The target was 2-amino-4-hydroxy-6-hydroxymethyldihydropteridine pyrophosphokinase.

Target sequence: MNNIAYIALGSNIGDRETYLRQAVALLHQHAAVTVTKVSSIYETDPVGYEDQAQFLNMAVEIKTSLNPFELLELTQQIENELGRTREVRWGPRTADLDILLFNRENIETEQLIVPHPRMYERLFVLAPLAEICQQVEKEATSAETDQEGVRVWKQKSGVDEFVHSES

Starting nanobody, numbered sequentially along its chain: QGQLVESGGGLVQPGGSLRLSCADAGSDFRYSPMAWYRQAPGKERELVARINSFGSTDMADFVKGRFTISRDNAKSTLYLQMNSLKPEDTAMYYCARIRKFFGEEDYYWGQGTRVTVSA

Co-folded model of the target and the binder:
């Protein structure tokens, strides 16, 4: 496995922590992917609708033999799998997986932008990512902190405890 | 590049059927969520149906049971089967390719194909 990637995970419906753990476990059990680091889980206030649940967000570091588009397909497969078990209509997401970084590459296509420039404006992305990726520690430290709705919800644990523990 | 070309529109009587197609040239279709939207004269575009890259679908309530969205990744083509057509289904129908990031969606639109259901 010769690629290093960082994936953001989010959930705002149902048992949010369980969906995040299931998503990470689905990544980790894939033959071409190994989860190597997990961040703390952060809670963020929703943007827009008052009656939506607060988001839980985290980031993971993976090693993978997948290329960026194969990894995109895997993230979509995991989102689909978790959404199907709930029969959720198009709307609130069971789990959302986004590729943050892939090696040190810049990818800009109709299907995929990595790094996405808007990720650097989002504390709910940068805070968990900075726990596991030194490349962005400076960006996270210098980000404007008017994003008061972001807080640690559960302190990070080891990868094995995270993917094998039940909540 | 990555043009979306809709076809299959036309004039049809109430109760009739049409099948719309959207060919996606020059992009990697298999990775993209896709949608059909429509716009009647004087109205805003509205979602008709959505399909993810694995074939899971969601249909708007006003077309549920009458329309079916599908895709053929080998042919890079999106379809909308429209049955039991009504005069209120008269609209310009647009194919869209979707790119998402943290709940934000960027839409890439085709030129549209006209459907007219005349009473």
């Amino acid at each position: 496995m010769n690629n290093i990637a960082y994936i953001a995970l989010g959930s705002n419906i149902g048992d949010r922590e369980t969906y995040l753990r299931q998503a990470v476990a689905l990544l980790h059990q894939h033959a071409a992917v190994t989860v190597t680091k997990v961040s703390s889980i952060y809670e963020t206030d929703p943007v827009g609708y008052e009656d939506q649940a607060q988001f839980l967000n985290m980031a993971v570091e993976i090693k993978t033999s997948l290329n960026p588009f194969e990894l995109l397909e895997l993230t979509q497969q995991i989102e689909n799998e978790l959404g199907r078990t709930r029969e959720v209509r198009w709307g609130p997401r069971t789990a959302d997986l986004d590729i943050l970084l892939f090696n040190r590459e810049n990818i800009e296509t109709e299907q995929l932008i990595v790094p996405h420039p808007r990720m650097y404006e989002r504390l709910f992305v940068l805070a968990p990512l900075a726990e596991i990726c030194q490349q962005v520690e400076k960006e996270a430290t210098s980000a404007e902190t008017d994003q008061e709705g972001v807080r640690v919800w559960k302190q990070k644990s080891g990868v094995d405890e995270f993917v094998h523990s039940e909540s | 590049q990555g043009q979306l070309v809709e076809s299959g529109g036309g004039l049809v009587q109430p109760g009739g059927s049409l099948r719309l197609s959207c060919a996606d040239a020059g992009s990697d279709f298999r990775y993209s969520p896709m949608a059909w939207y429509r716009q009647a004269p004087g109205k805003e575009r509205e979602l008709v149906a959505r399909i993810n890259s694995f074939g899971s679908t969601d249909m708007a309530d006003f077309v549920k049971g009458r329309f079916t969205i599908s895709r053929d990744n080998a042919k890079s083509t999106l379809y909308l089967q429209m049955n039991s057509l009504k005069p209120e289904d008269t609209a310009m129908y647009y194919c869209a390719r979707i790119r998402k990031f943290f709940g934000e969606e960027d839409y890439y639109w085709g030129q549209g194909t006209r459907v007219t259901v005349s009473a």

All structures and binding effects described here were predicted by computation, not measured.

## Step 1: Phe54Tyr

The swap Phe54Tyr added a hydroxyl to a ring in the binder's CDR2 that lay against the target's helical residues Glu73, Gln76 and Gln77. Predicted binding was essentially unchanged. Tyrosine hydrogen-bonded to the Glu73 backbone, perhaps only repaying the cost of shedding water. The starting design remained the parent, the best design so far.

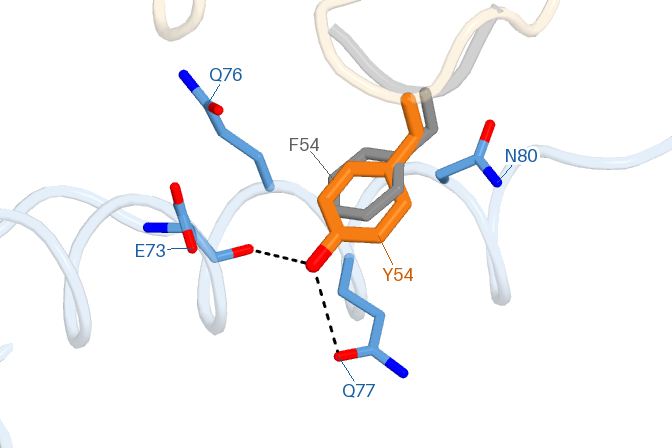
Phe54Tyr, with the old side chain gray, the new one orange, and target residues Glu73, Gln76, Gln77 and Asn80 blue. Dashes in these pictures mark polar contacts in a single prediction; the description keeps to bonds found in a majority of the models.

## Step 2: Ser32Leu

Ser32Leu enlarged a CDR1 residue that only grazed target Gln111. The variant ranked worse than the parent. It could not be placed reliably on the target, so crowding by leucine was only a possible explanation.

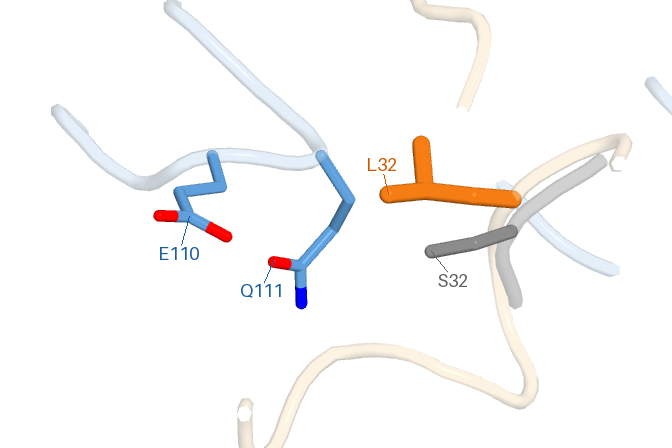
Ser32Leu beside target Glu110 and Gln111.

## Step 3: Tyr31His

Tyr31His altered a CDR1 residue that rested on target Phe69, Leu72, Glu73 and Gln111 and hydrogen-bonded through its backbone to Gln76. Computed binding went down. No dependable model of the complex emerged, but a smaller, more polar ring plausibly suited this partly hydrophobic patch less well.

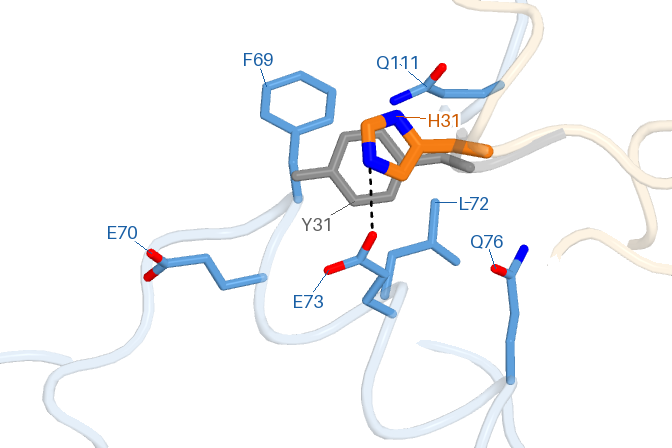
Tyr31His among target Phe69, Leu72, Glu73, Gln76 and Gln111.

## Step 4: Phe102Leu and Gly103Ala

Phe102Leu and Gly103Ala were made together in CDR3. Phe102 had contacted target Ala8, Asp98, Leu100, Phe124 and Val125, while Gly103 had brushed Arg93 and Asp96. Predicted binding was improved, and this variant became the parent.

Leu102 kept a backbone hydrogen bond to target Asp98 and still met Phe124 and Val125. Ala103 reached target Phe55, and binder Phe101 gained contact with target Leu100. The loop may have settled more comfortably on this hydrophobic surface, although neither swap could be credited alone.

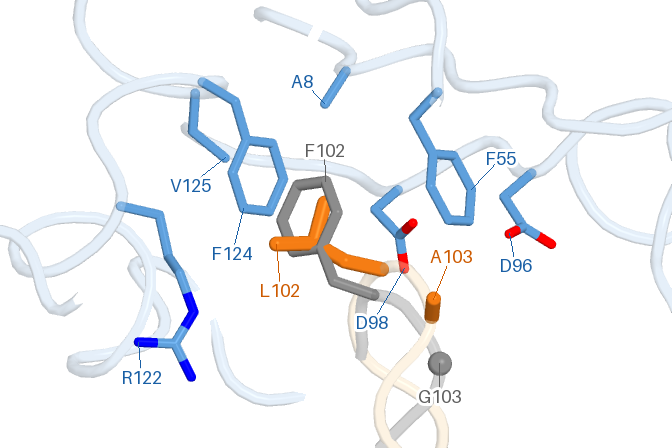
Phe102Leu and Gly103Ala with target Ala8, Phe55, Asp98, Phe124 and Val125.

## Step 5: Asp28Asn

Asp28Asn removed the charge from a CDR1 side chain lying against target Gln111. Predicted affinity was higher, and the swap was carried forward. Asparagine touched the same residue, while binder Tyr31 and Ala103 lost contact with target Leu72 and Phe55, respectively. These contacts did not explain the gain, though reduced repulsion from nearby target Glu110 was one possibility.

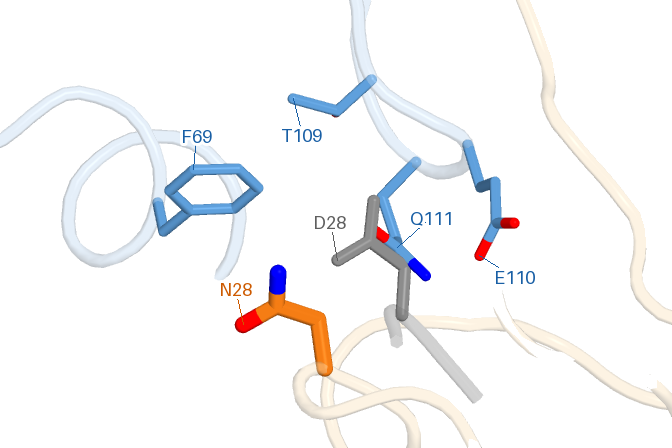
Asp28Asn near target Phe69, Glu110 and Gln111.

## Step 6: Ser32Arg and Leu102Met

Ser32Arg replaced a serine that now hydrogen-bonded to target Gln111, and Leu102Met replaced the leucine against target Asp98, Phe124 and Val125. The pair ranked far worse and yielded no trustworthy structure. As in step 2, position 32 may have lacked room for a large side chain, but methionine could also have contributed.

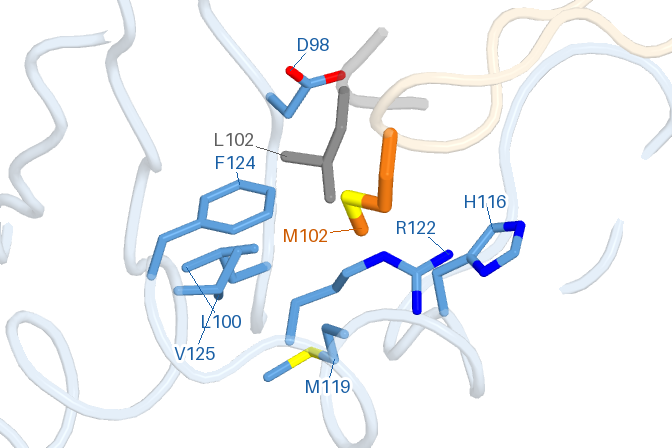
Leu102Met, with the variant laid onto the parent's pose, near target Asp98, Phe124 and Val125.

## Step 7: Lys100Arg

Lys100Arg kept the positive charge of a CDR3 residue that formed salt bridges with target Glu79 and Asp98 and a hydrogen bond to the Leu97 backbone. Predicted binding was much weaker.

Arginine retained those interactions but brought its charge close to target Arg93. Binder Glu105 lost its salt bridge to Arg93, and binder Ser32 its hydrogen bond to target Gln111. Lysine's compact amino group probably reached the acids with less repulsion than the broad guanidinium group.

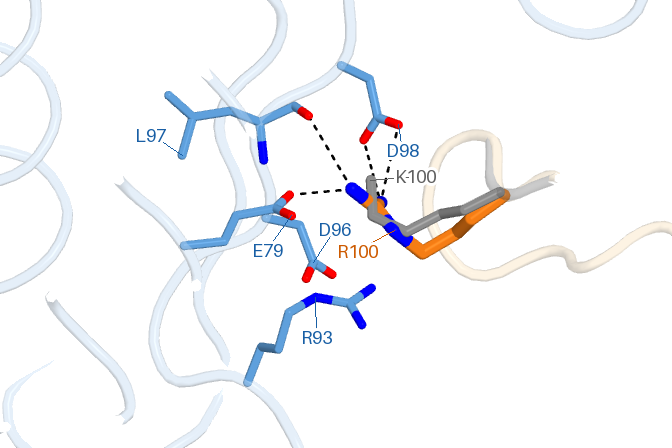
Lys100Arg among target Glu79, Arg93, Leu97 and Asp98.

## Step 8: Ser53Ala

Ser53Ala deleted a CDR2 hydroxyl at a position that hydrogen-bonded to target Gln76. Computed binding went down sharply. Alanine scarcely reached Gln76, suggesting that this small polar contact helped secure the loop to the helix.

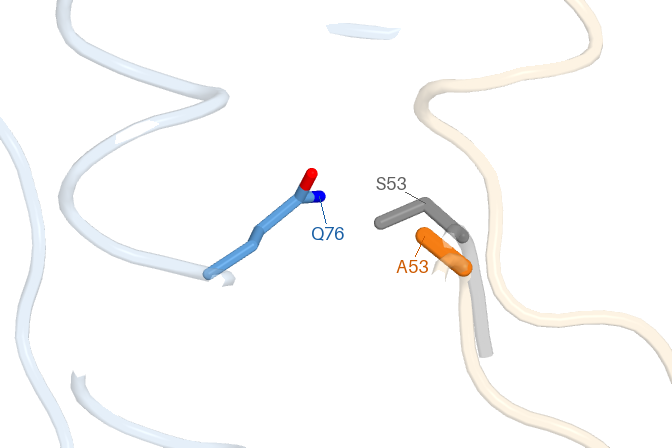
Ser53Ala opposite target Gln76.

## Step 9: Phe54His

Phe54His changed the CDR2 ring that, in this parent, covered target Gln76, Gln77 and Asn80. Predicted affinity was lower. Histidine touched only Asn80, and binder Ser32 and Glu104 each lost a contact elsewhere. The smaller polar ring apparently covered too little of the helix.

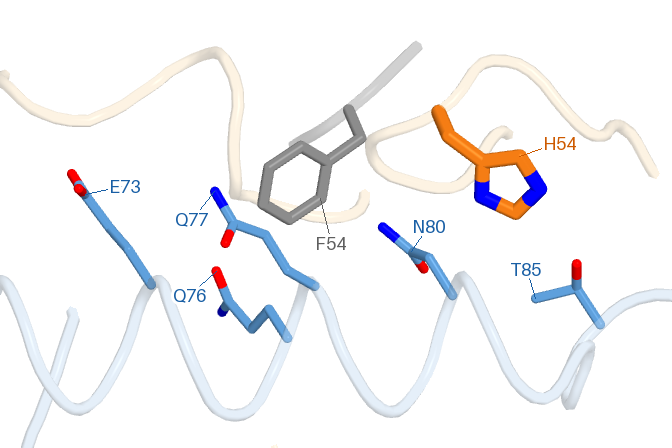
Phe54His alongside target Gln76, Gln77 and Asn80.

## Step 10: Phe54Met and Arg99Tyr

Phe54Met replaced the same ring, while Arg99Tyr replaced a CDR3 residue that touched target Gln111 and Ile113 and hydrogen-bonded to the Thr109 backbone. The combination ranked better and became the parent.

Met54 preserved contact with target Gln76, Gln77 and Asn80. Tyr99 spread across target Gln111, Leu112, Ile113 and His116 and hydrogen-bonded to the Ile113 backbone. The contacts lost in step 5 returned, although binder Ser32 lost its hydrogen bond. Broader packing may have helped, but the two swaps' contributions were not separated.

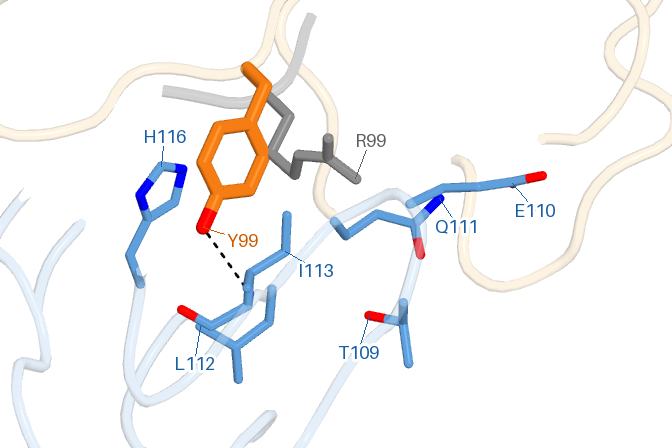
Arg99Tyr with target Thr109, Gln111, Leu112, Ile113 and His116.

## Step 11: Lys100Tyr

Lys100Tyr put a neutral ring in place of the lysine bridging target Glu79 and Asp98. Predicted binding was greatly reduced, and the binder's placement became uncertain. Together with step 7, this suggested that the site needed both a positive charge and a slender shape.

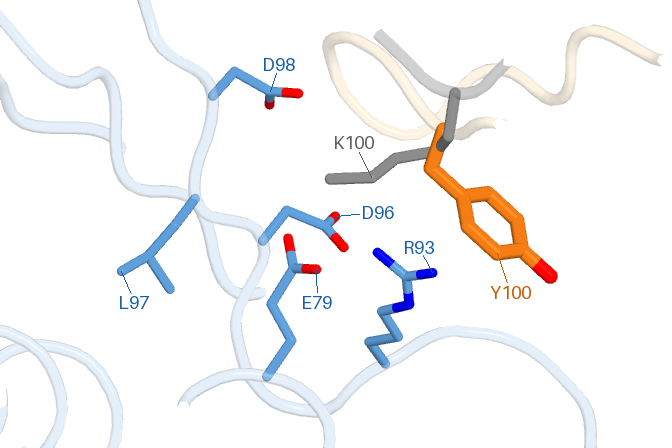
Lys100Tyr near target Glu79, Arg93 and Asp98.

## Step 12: Asp58Met and Phe101Gln

Asp58Met altered a CDR2 residue lying against target Arg89 and Trp90. Phe101Gln removed a CDR3 ring that contacted target Asp98, Leu100, His116, Arg118 and Met119. Predicted affinity was far lower, with no reliable complex to inspect. Losing the well-surrounded aromatic ring was a plausible cause, though the swap at position 58 could not be excluded.

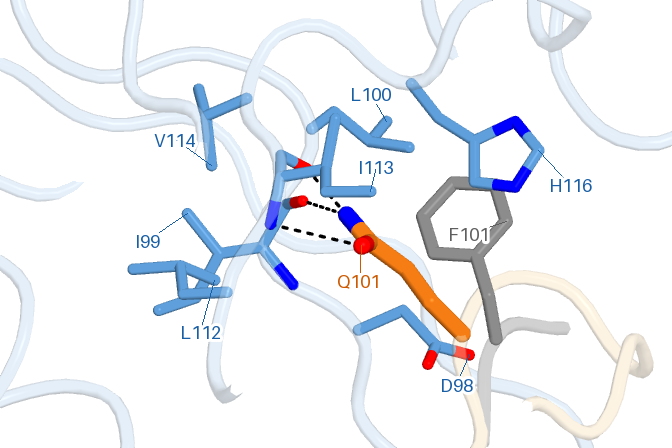
Phe101Gln beside target Asp98, Leu100 and His116.

## Step 13: Arg30Asn and Glu104Trp

Arg30Asn and Glu104Trp removed two charges. Arg30 in CDR1 had paired with target Glu73, and Glu104 in CDR3 with target Arg118 and Arg122. Computed binding went down steeply.

Asn30 made no lasting contact, and Trp104 lay against both arginines without balancing their charge. New contacts from binder Ser27 and Asn28 to target Glu110 did not compensate. The missing salt bridges probably mattered, in unknown proportions.

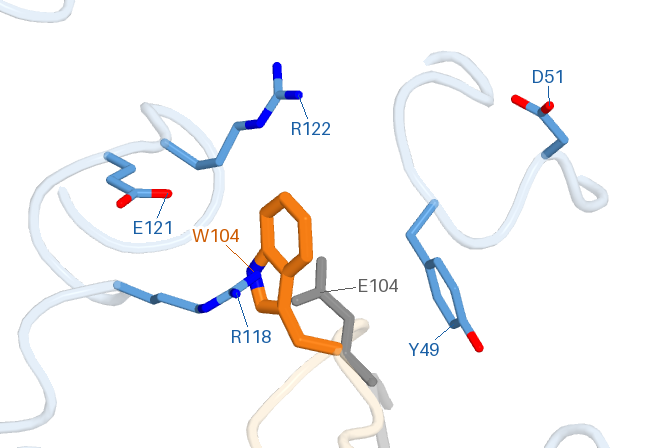
Glu104Trp facing target Arg118 and Arg122.

## Step 14: Ser53Ile and Tyr99Arg

Ser53Ile replaced the serine bonded to target Gln76, and Tyr99Arg removed the ring spanning target Gln111 to Ile113 and His116. Predicted binding was weaker.

Ile53 touched target Glu73 and Gln76 without a hydrogen bond, and binder Tyr31 also lost its bond to Gln76. Arg99 returned to the backbone of target Thr109. Disrupted bonding at Gln76 was consistent with step 8, but either swap could have contributed.

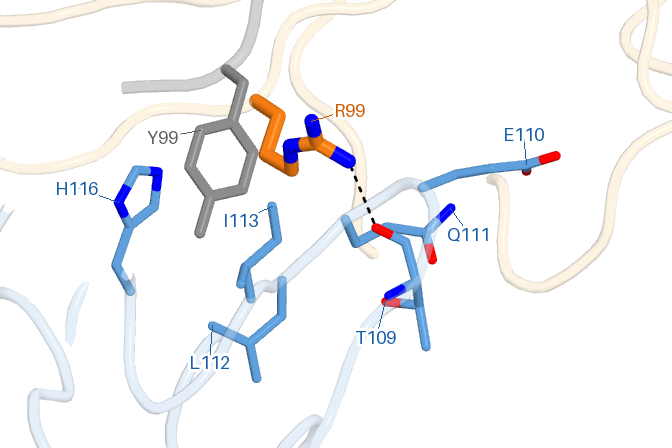
Tyr99Arg near target Thr109, Gln111, Leu112 and Ile113.

## Step 15: Met59Tyr and Tyr99Arg

Tyr99Arg removed the same ring, this time alongside Met59Tyr at a CDR2 position with no persistent target contact. The variant ranked about the same, so the parent was retained.

Tyr59 likewise made no stable contact, while Arg99 again bonded to the target's Thr109 backbone. Unless Tyr59 compensated indirectly, arginine and tyrosine served similarly at position 99. That pointed to Ser53Ile as the likelier liability in step 14 and cautioned against crediting Tyr99 for step 10.

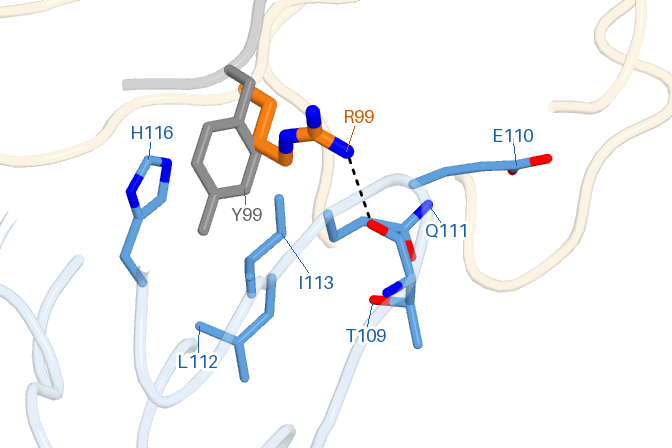
Tyr99Arg with target Thr109, Glu110, Gln111 and Ile113.

## The final design

The best design overall came from step 10 and ranked far better than the start. It carried Asp28Asn, Phe54Met, Arg99Tyr, Phe102Leu and Gly103Ala, and its interface was predicted with confidence.

Final sequence: QGQLVESGGGLVQPGGSLRLSCADAGSNFRYSPMAWYRQAPGKERELVARINSMGSTDMADFVKGRFTISRDNAKSTLYLQMNSLKPEDTAMYYCARIYKFLAEEDYYWGQGTRVTVSA

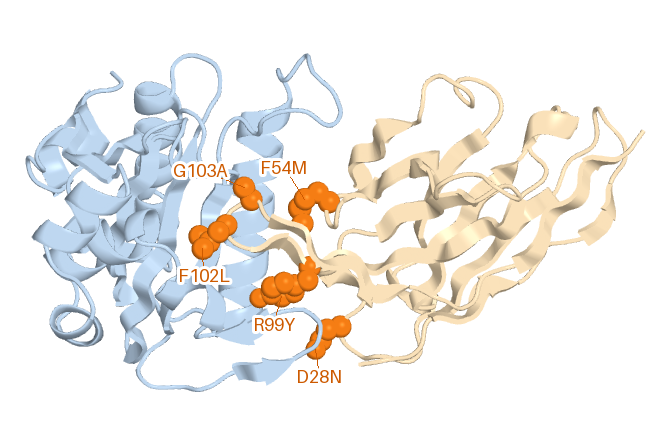
The final complex, with the target pale blue, the binder pale orange and side chains differing from the start as orange spheres.

## What the predictions favored

In CDR3, the predictions favored lysine at position 100, between target Glu79 and Asp98, followed by hydrophobic Phe101 and the Leu102–Ala103 pair. The best design also kept acidic Glu104 against target Arg118 and Arg122. Position 99 appeared to accept either tyrosine or arginine.

Along the target helix, they favored basic Arg30 opposite Glu73, a large ring at position 31, a small hydrogen-bonding serine at 53, and a side chain at 54 able to cover Gln76 and Gln77, such as methionine, phenylalanine or tyrosine. At binder position 28, neutral asparagine outranked aspartate.

The swaps to avoid were arginine or tyrosine at 100, histidine at 31 or 54, added bulk at 32 and loss of the hydroxyl at 53. Removing the charges at 30 and 104, or replacing Asp58 and Phe101, also greatly reduced predicted binding, although those swaps were tested only in pairs.